Designing a helical minibinder against a DUF4253 protein

The target was a DUF4253 domain-containing protein from Gammaproteobacteria, possibly one domain of a longer chain. The site considered here combined a helical surface with neighbouring strands and loops.

Target sequence: MNEFDIIKEKKTNGANYDLSSEDIINKLIDWNSKYGVSISHVDHNRFEISFTTLPDNLEALAQDIYSFCPDIIEQGYGCLDEMIEMFEESEQLIPDSIKEQIEGVDLNDDGYGLKVLQNVMSKDKKLVLWWD

Starting binder, 93 residues: NSEELKKFKKAMEEIIELAKAFGLNGKEFMEKLETRIKILERLIKMYEKSQGDPELKELILLVIKILYQFVIDNYYKALDDLKNGGTSSAFNN

In silico complex, binder last:
Amino acid sequence: MNEFDIIKEKKTNGANYDLSSEDIINKLIDWNSKYGVSISHVDHNRFEISFTTLPDNLEALAQDIYSFCPDIIEQGYGCLDEMIEMFEESEQLIPDSIKEQIEGVDLNDDGYGLKVLQNVMSKDKKLVLWWD
Amino acid sequence: NSEELKKFKKAMEEIIELAKAFGLNGKEFMEKLETRIKILERLIKMYEKSQGDPELKELILLVIKILYQFVIDNYYKALDDLKNGGTSSAFNN
Repeated sequence: MNEFDIIKEKKTNGANYDLSSEDIINKLIDWNSKYGVSISHVDHNRFEISFTTLPDNLEALAQDIYSFCPDIIEQGYGCLDEMIEMFEESEQLIPDSIKEQIEGVDLNDDGYGLKVLQNVMSKDKKLVLWWD
Repeated sequence: NSEELKKFKKAMEEIIELAKAFGLNGKEFMEKLETRIKILERLIKMYEKSQGDPELKELILLVIKILYQFVIDNYYKALDDLKNGGTSSAFNN
């Protein structure tokens, strides 16, 4: 059984971005050939992806991921400045996992979410991909 | 978890309507309230989509609870100010 057949079974898609289950499977096949990938926790609009091997320079892969799955930046890693502001307003310590994600990242840079994505990939080799 | 988040979302919608109904419409207050509601909406979406990463889900949920409590505290503070100031400034909202 192809490990990506679960995408068809769950009818996983990014319909708001005109991505069908077939489009997702084709992308996963491509990434698998380049990096070795596995998926888990698959649902109709999300899954977890793990990479076996990553390139030394993650910029191109991060941009490819963003183009394929814009919501993880637009509604996720690109919103950490707002999240940090809320911790500061509430006089709460910023969690260590957030500190790790933003290490070396200038949160005033409009495109900082891509740098955060690179940090996450370099540490974990794992992401949750999802579409709203 | 999903049921708790539905409660937070509904409560935030109710607070906006209640603020309008009670005349808590000062520009600074409404801007702060609306900004926090928008952040909450994004965080709830992030939480709903982050299945399979329990550390991230726990972090997002913590932030939601903190912000929700902050909004609730400020809403009740505004109501209390209206009630206590009704003899001198309560209707300037």

All structures and binding outcomes here were computed, and none was measured. Each candidate was built from and compared with the template, meaning the best design so far. Edits always refer to binder residues. The starting binder could not be placed reliably on the target.

The first candidate carried D53→S, in a loop with no assignable contacts. Predicted binding was reduced. The placement stayed uncertain, so no contact explained the result.

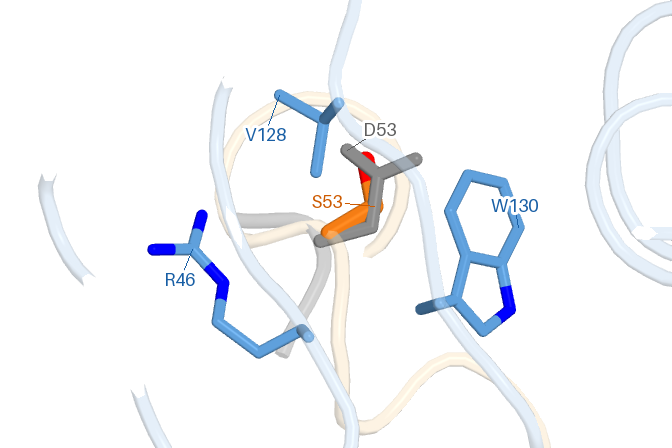
D53→S near target R46, V128 and W130, with the old binder laid onto the new pose, the old side chain gray, the new one orange and target residues blue. Dashes in these pictures mark polar contacts in a single prediction; the description keeps to bonds found in a majority of the models.

Next came R36→K and R42→W in helix 2, with L62→D in helix 3, none at a position with known partners. This candidate was predicted to bind more weakly. It also lacked a dependable pose, and the three edits could not be separated.

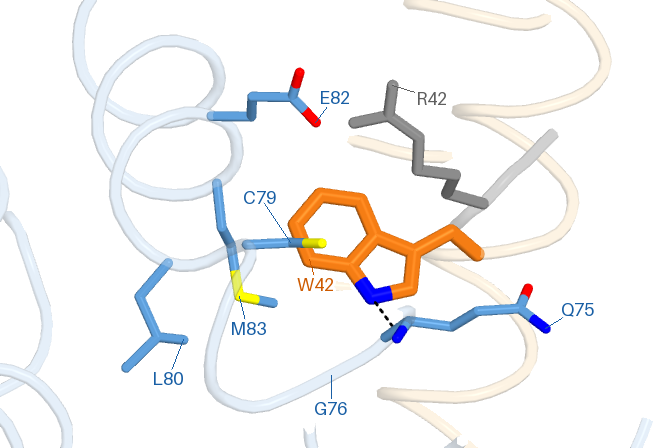
R42→W beside target Q75, C79, E82 and M83.

R42→N, M46→H and the loop edit Q51→E were tried together, again without known contacts. They were predicted to weaken binding. With the docking still unresolved, the cause was unclear.

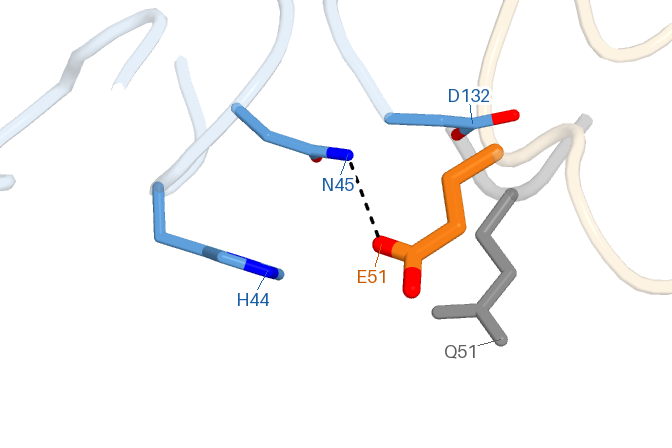
Q51→E near target H44, N45 and D132, with the old binder laid onto the new pose.

R36→L replaced a charged side chain, whose partners were still unknown, with a hydrophobic one. Predicted binding was reduced, although this too compared two uncertain placements.

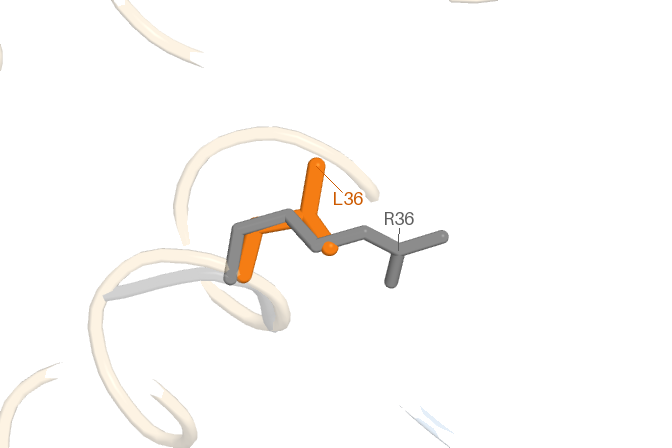
R36→L, with the old binder laid onto the new pose and no target residue close enough to draw.

I64→L changed the branching of a helix 3 residue with no assigned contacts. The candidate was predicted to bind more tightly and became the template. Helices 2 and 3 now had a defined position on the target, yet L64 itself made no consistent contact. The effect was probably indirect, perhaps because leucine suits a helix better than isoleucine does.

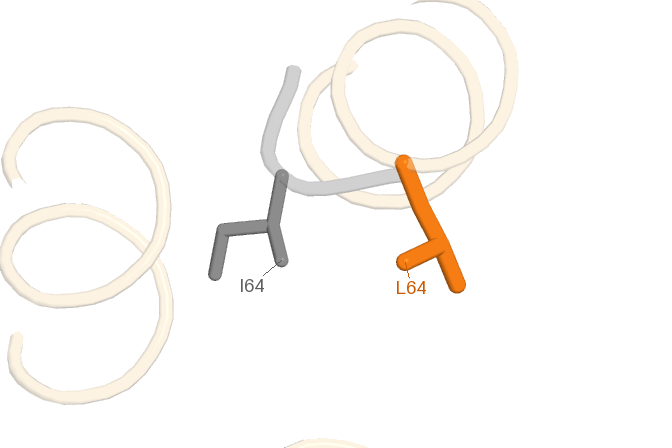
I64→L, with no target residue close enough to draw.

The next candidate combined R36→E, V63→I and I66→V. R36 had formed a salt bridge with target E89 and a hydrogen bond to S90. V63 had rested on target M86 and F87, and I66 on S90 and Q92. The combination was predicted to destabilize the complex greatly, and the defined pose was lost. Repulsion between the new glutamate and target E89 was a plausible cause, though the other edits could have contributed.

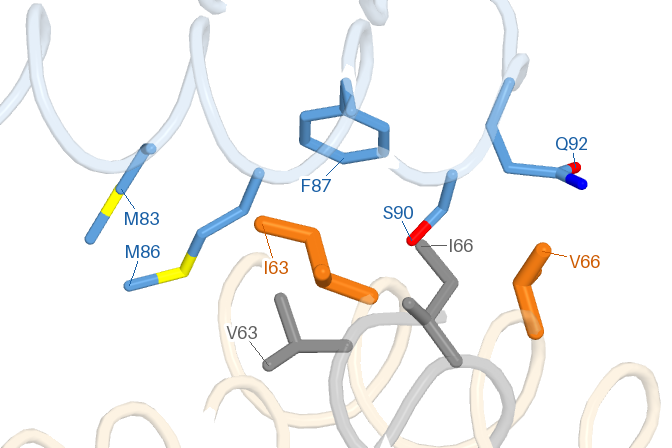
V63→I and I66→V beside target M86, F87, S90 and Q92.

R36→E was then paired with E55→A and L59→E. Besides R36's polar contacts, this involved E55, which grazed target S97, and L59, which lay against target F87 and P95. Predicted binding was sharply reduced, with no reliable pose. One new carboxylate would have faced an acid and the other a hydrophobic patch, and either could have been costly.

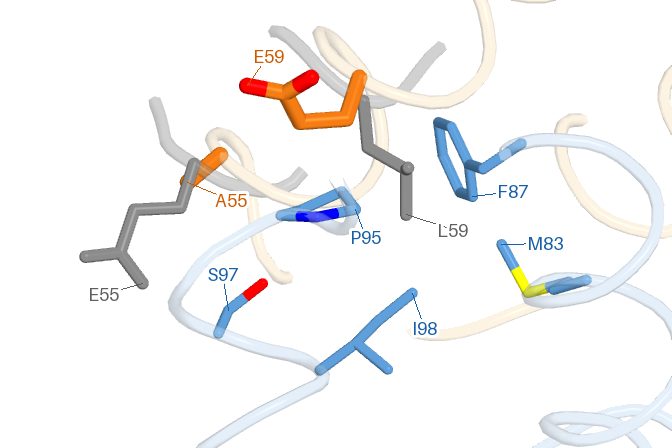
L59→E and E55→A near target M83, F87, P95 and S97.

I39→V, L59→D and I66→Q followed. I39 had packed against target E82, M83 and M86, L59 against F87 and P95, and I66 against S90 and Q92. This candidate was predicted to bind more weakly and could not be placed with confidence. Shrinking one hydrophobic side chain and making two others polar probably eroded the packing.

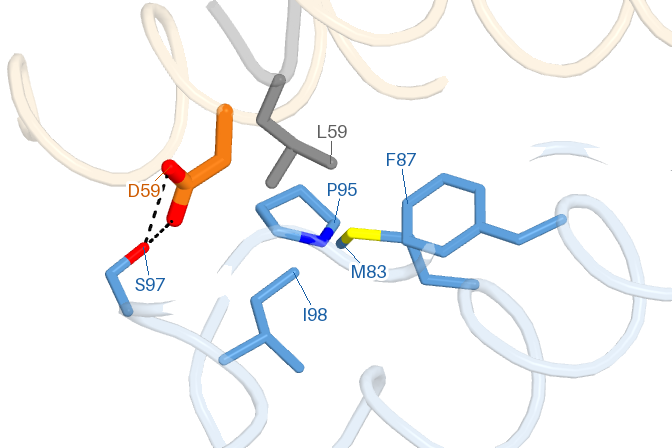
L59→D near target M83, F87, P95 and I98.

Another candidate carried R36→Y, R42→K and L67→I. R36 had bonded to target E89 and S90, R42 had touched C79 and paired with E82, and L67 had no regular partner. Predicted binding was greatly improved, and all three edits entered the template. Y36 lay on target M86 and hydrogen bonded to E89. K42 kept the C79 contact without the salt bridge, and I67 still had no regular partner. Elsewhere, binder K32 gained a salt bridge to target E89, L59 traded P95 for M83, and I66 reached M86. The helices may have settled better over the two methionines, but no single edit could be credited.

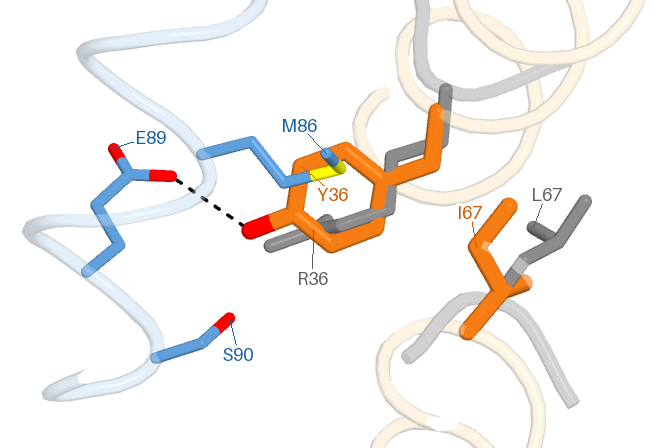
R36→Y and L67→I, with target M86, E89 and S90.

Y36→R, E55→N and L62→G came next. Y36 had contacted target M86 and E89, E55 had brushed S97, and L62 had covered F87 and P95. The edits were predicted to weaken binding substantially. R36 touched target M86 and formed a salt bridge with E89, while binder K32 lost its own. N55 met target S97 and L59 regained P95, but G62 hardly reached F87. Glycine was the likeliest problem, since it removes a packing side chain and loosens a helix.

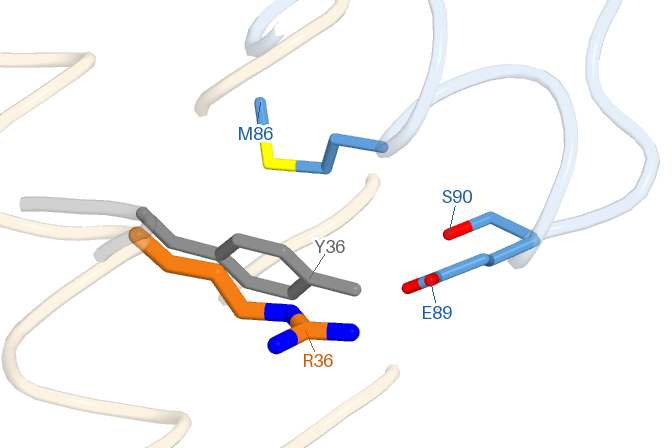
Y36→R beside target M86, E89 and S90.

I66→V alone trimmed a residue that touched target M86, F87, S90 and Q92. Predicted binding was essentially unchanged, and the template stayed. Valine lost only S90, suggesting that this contact was dispensable. It also hinted that R36→E or V63→I had caused the earlier loss, although that was on a different template.

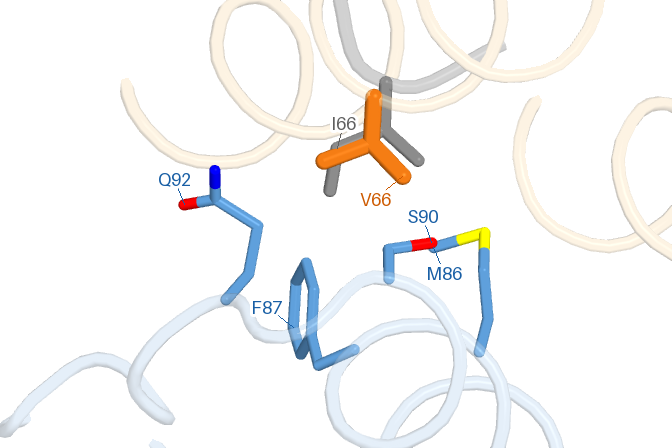
I66→V against target M86, F87, S90 and Q92.

Y36→R alone replaced the tyrosine that contacted target M86 and E89. Predicted binding was about the same, and Y36 was retained. Arginine kept the M86 packing and took over the E89 salt bridge from binder K32. Both side chains apparently offered a nonpolar stretch and a hydrogen-bond donor at the tip. The earlier large gain therefore probably owed more to R42→K or L67→I, and the preceding three-edit loss to E55→N or L62→G.

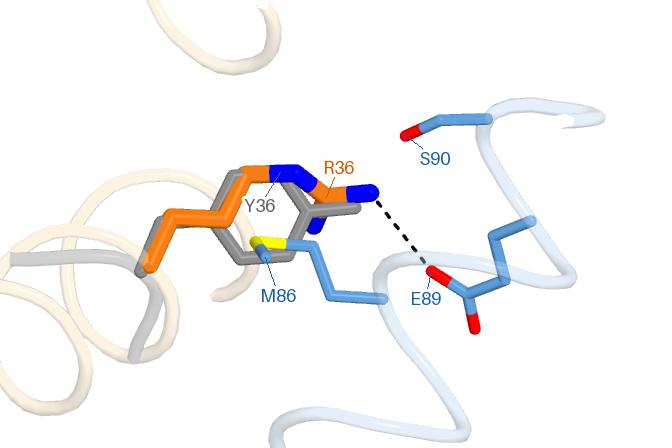
Y36→R as a single edit, with target M86, E89 and S90.

S50→D, L59→F and L62→V were combined. S50, in helix 2, had skimmed target R46 and V128, L59 had packed on M83 and F87, and L62 on F87 and P95. The candidate was predicted to bind far more weakly. D50 only grazed target V128, F59 added P95 and I98, and V62 exchanged P95 for Q92. Binder K49 and I67 also reached target D132 and M86, respectively. The extra contacts did not explain the loss, though a bulky ring beside a shortened neighbour may have fitted poorly.

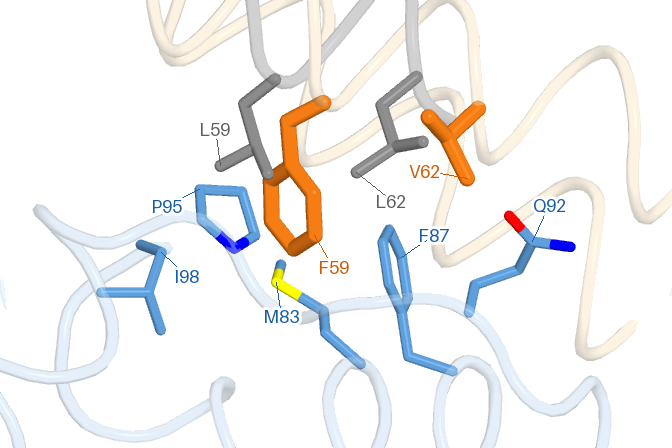
L59→F and L62→V among target M83, F87, Q92, P95 and I98.

K32→T changed the helix 2 lysine paired with target E89. Predicted binding barely moved, so K32 stayed. T32 had no lasting contact. Meanwhile binder K49 took over the salt bridge to target D132 from binder K45, which now hydrogen bonded to the D132 backbone. The K32 pairing appeared to be optional.

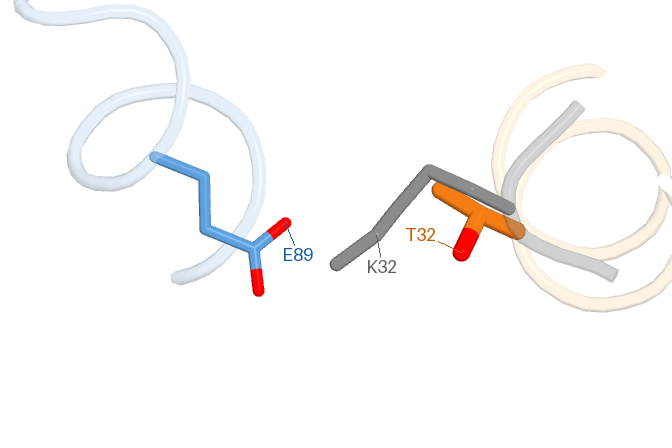
K32→T near target E89.

Y36→I altered the residue lying on target M86 and bonded to E89. It was predicted to destabilize the complex severely, and no trustworthy pose remained. Isoleucine is short, branched near the backbone and unable to donate a side-chain hydrogen bond, so it probably could not serve both partners as tyrosine and arginine did.

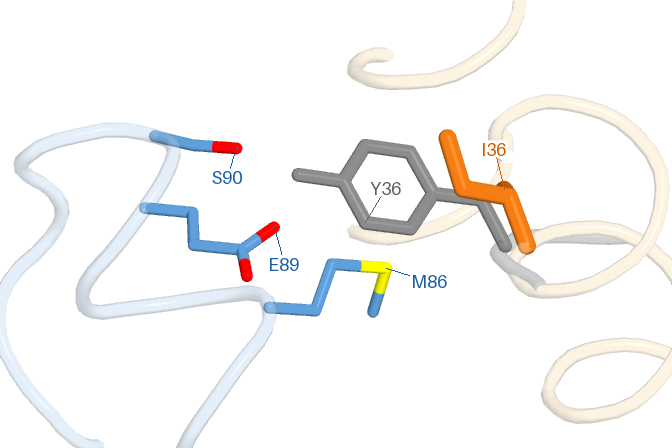
Y36→I beside target M86, E89 and S90.

K49→R, S50→N and E55→R were tried together. K49, in helix 2, had packed on target W130 and made a backbone hydrogen bond to R46. S50 had lightly touched target R46 and V128, and E55 had grazed S97. Predicted binding was reduced. R49 kept those contacts and added a salt bridge to target D132, N50 packed on V128, and R55 on S97. However, binder K45 lost target Q75 and W130, and binder Q51 lost R46. The larger side chains may have displaced more useful contacts.

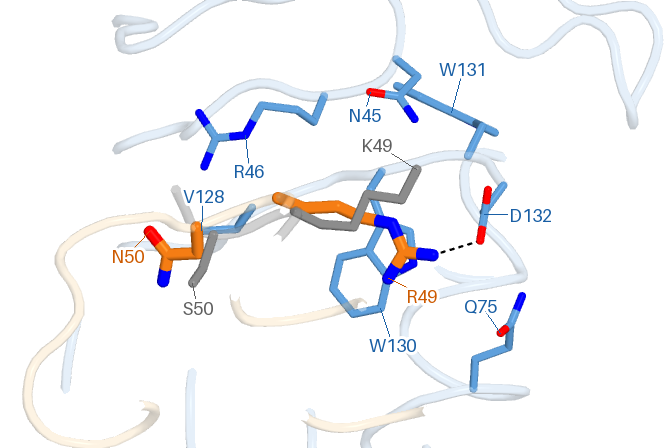
K49→R and S50→N near target R46, Q75, V128, W130 and D132.

The best design overall carried R36→Y, R42→K, I64→L and L67→I. It had a confidently modelled interface and was predicted to bind far more tightly than the starting binder.

Final binder: NSEELKKFKKAMEEIIELAKAFGLNGKEFMEKLETYIKILEKLIKMYEKSQGDPELKELILLVLKIIYQFVIDNYYKALDDLKNGGTSSAFNN

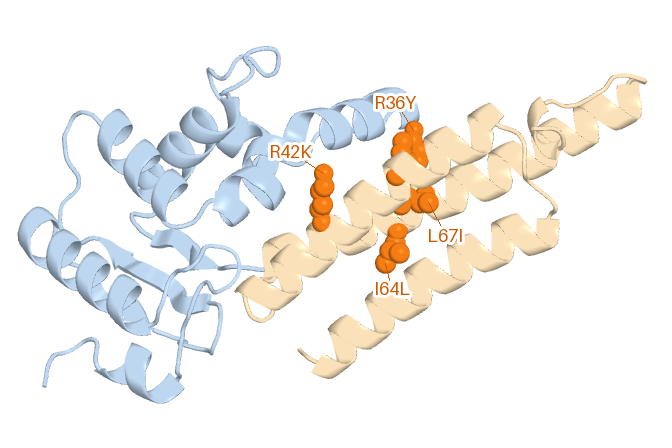
The final complex, with the target pale blue, the binder pale orange and the side chains that differ from the start as orange spheres.

The predictions favored a hydrophobic face over target M83, M86, F87 and P95, supplied by binder I39, L43, L59, L62, V63 and I66. Leucine was the best-supported choice at 59 and 62, although alternatives were tested only in combinations, and 66 accepted isoleucine or valine. Position 36 favored tyrosine or arginine, able to pack on target M86 while bonding to E89. Binder K42 lay on target C79, and K45, K49 and Q51 together engaged target Q75, W130, D132 and R46. L64 helped without a consistent contact, whereas the K32 salt bridge was expendable. The predictions argued against acidic or purely aliphatic residues at 36, charges or glycine in the hydrophobic face, and assuming that more contacts would mean tighter binding.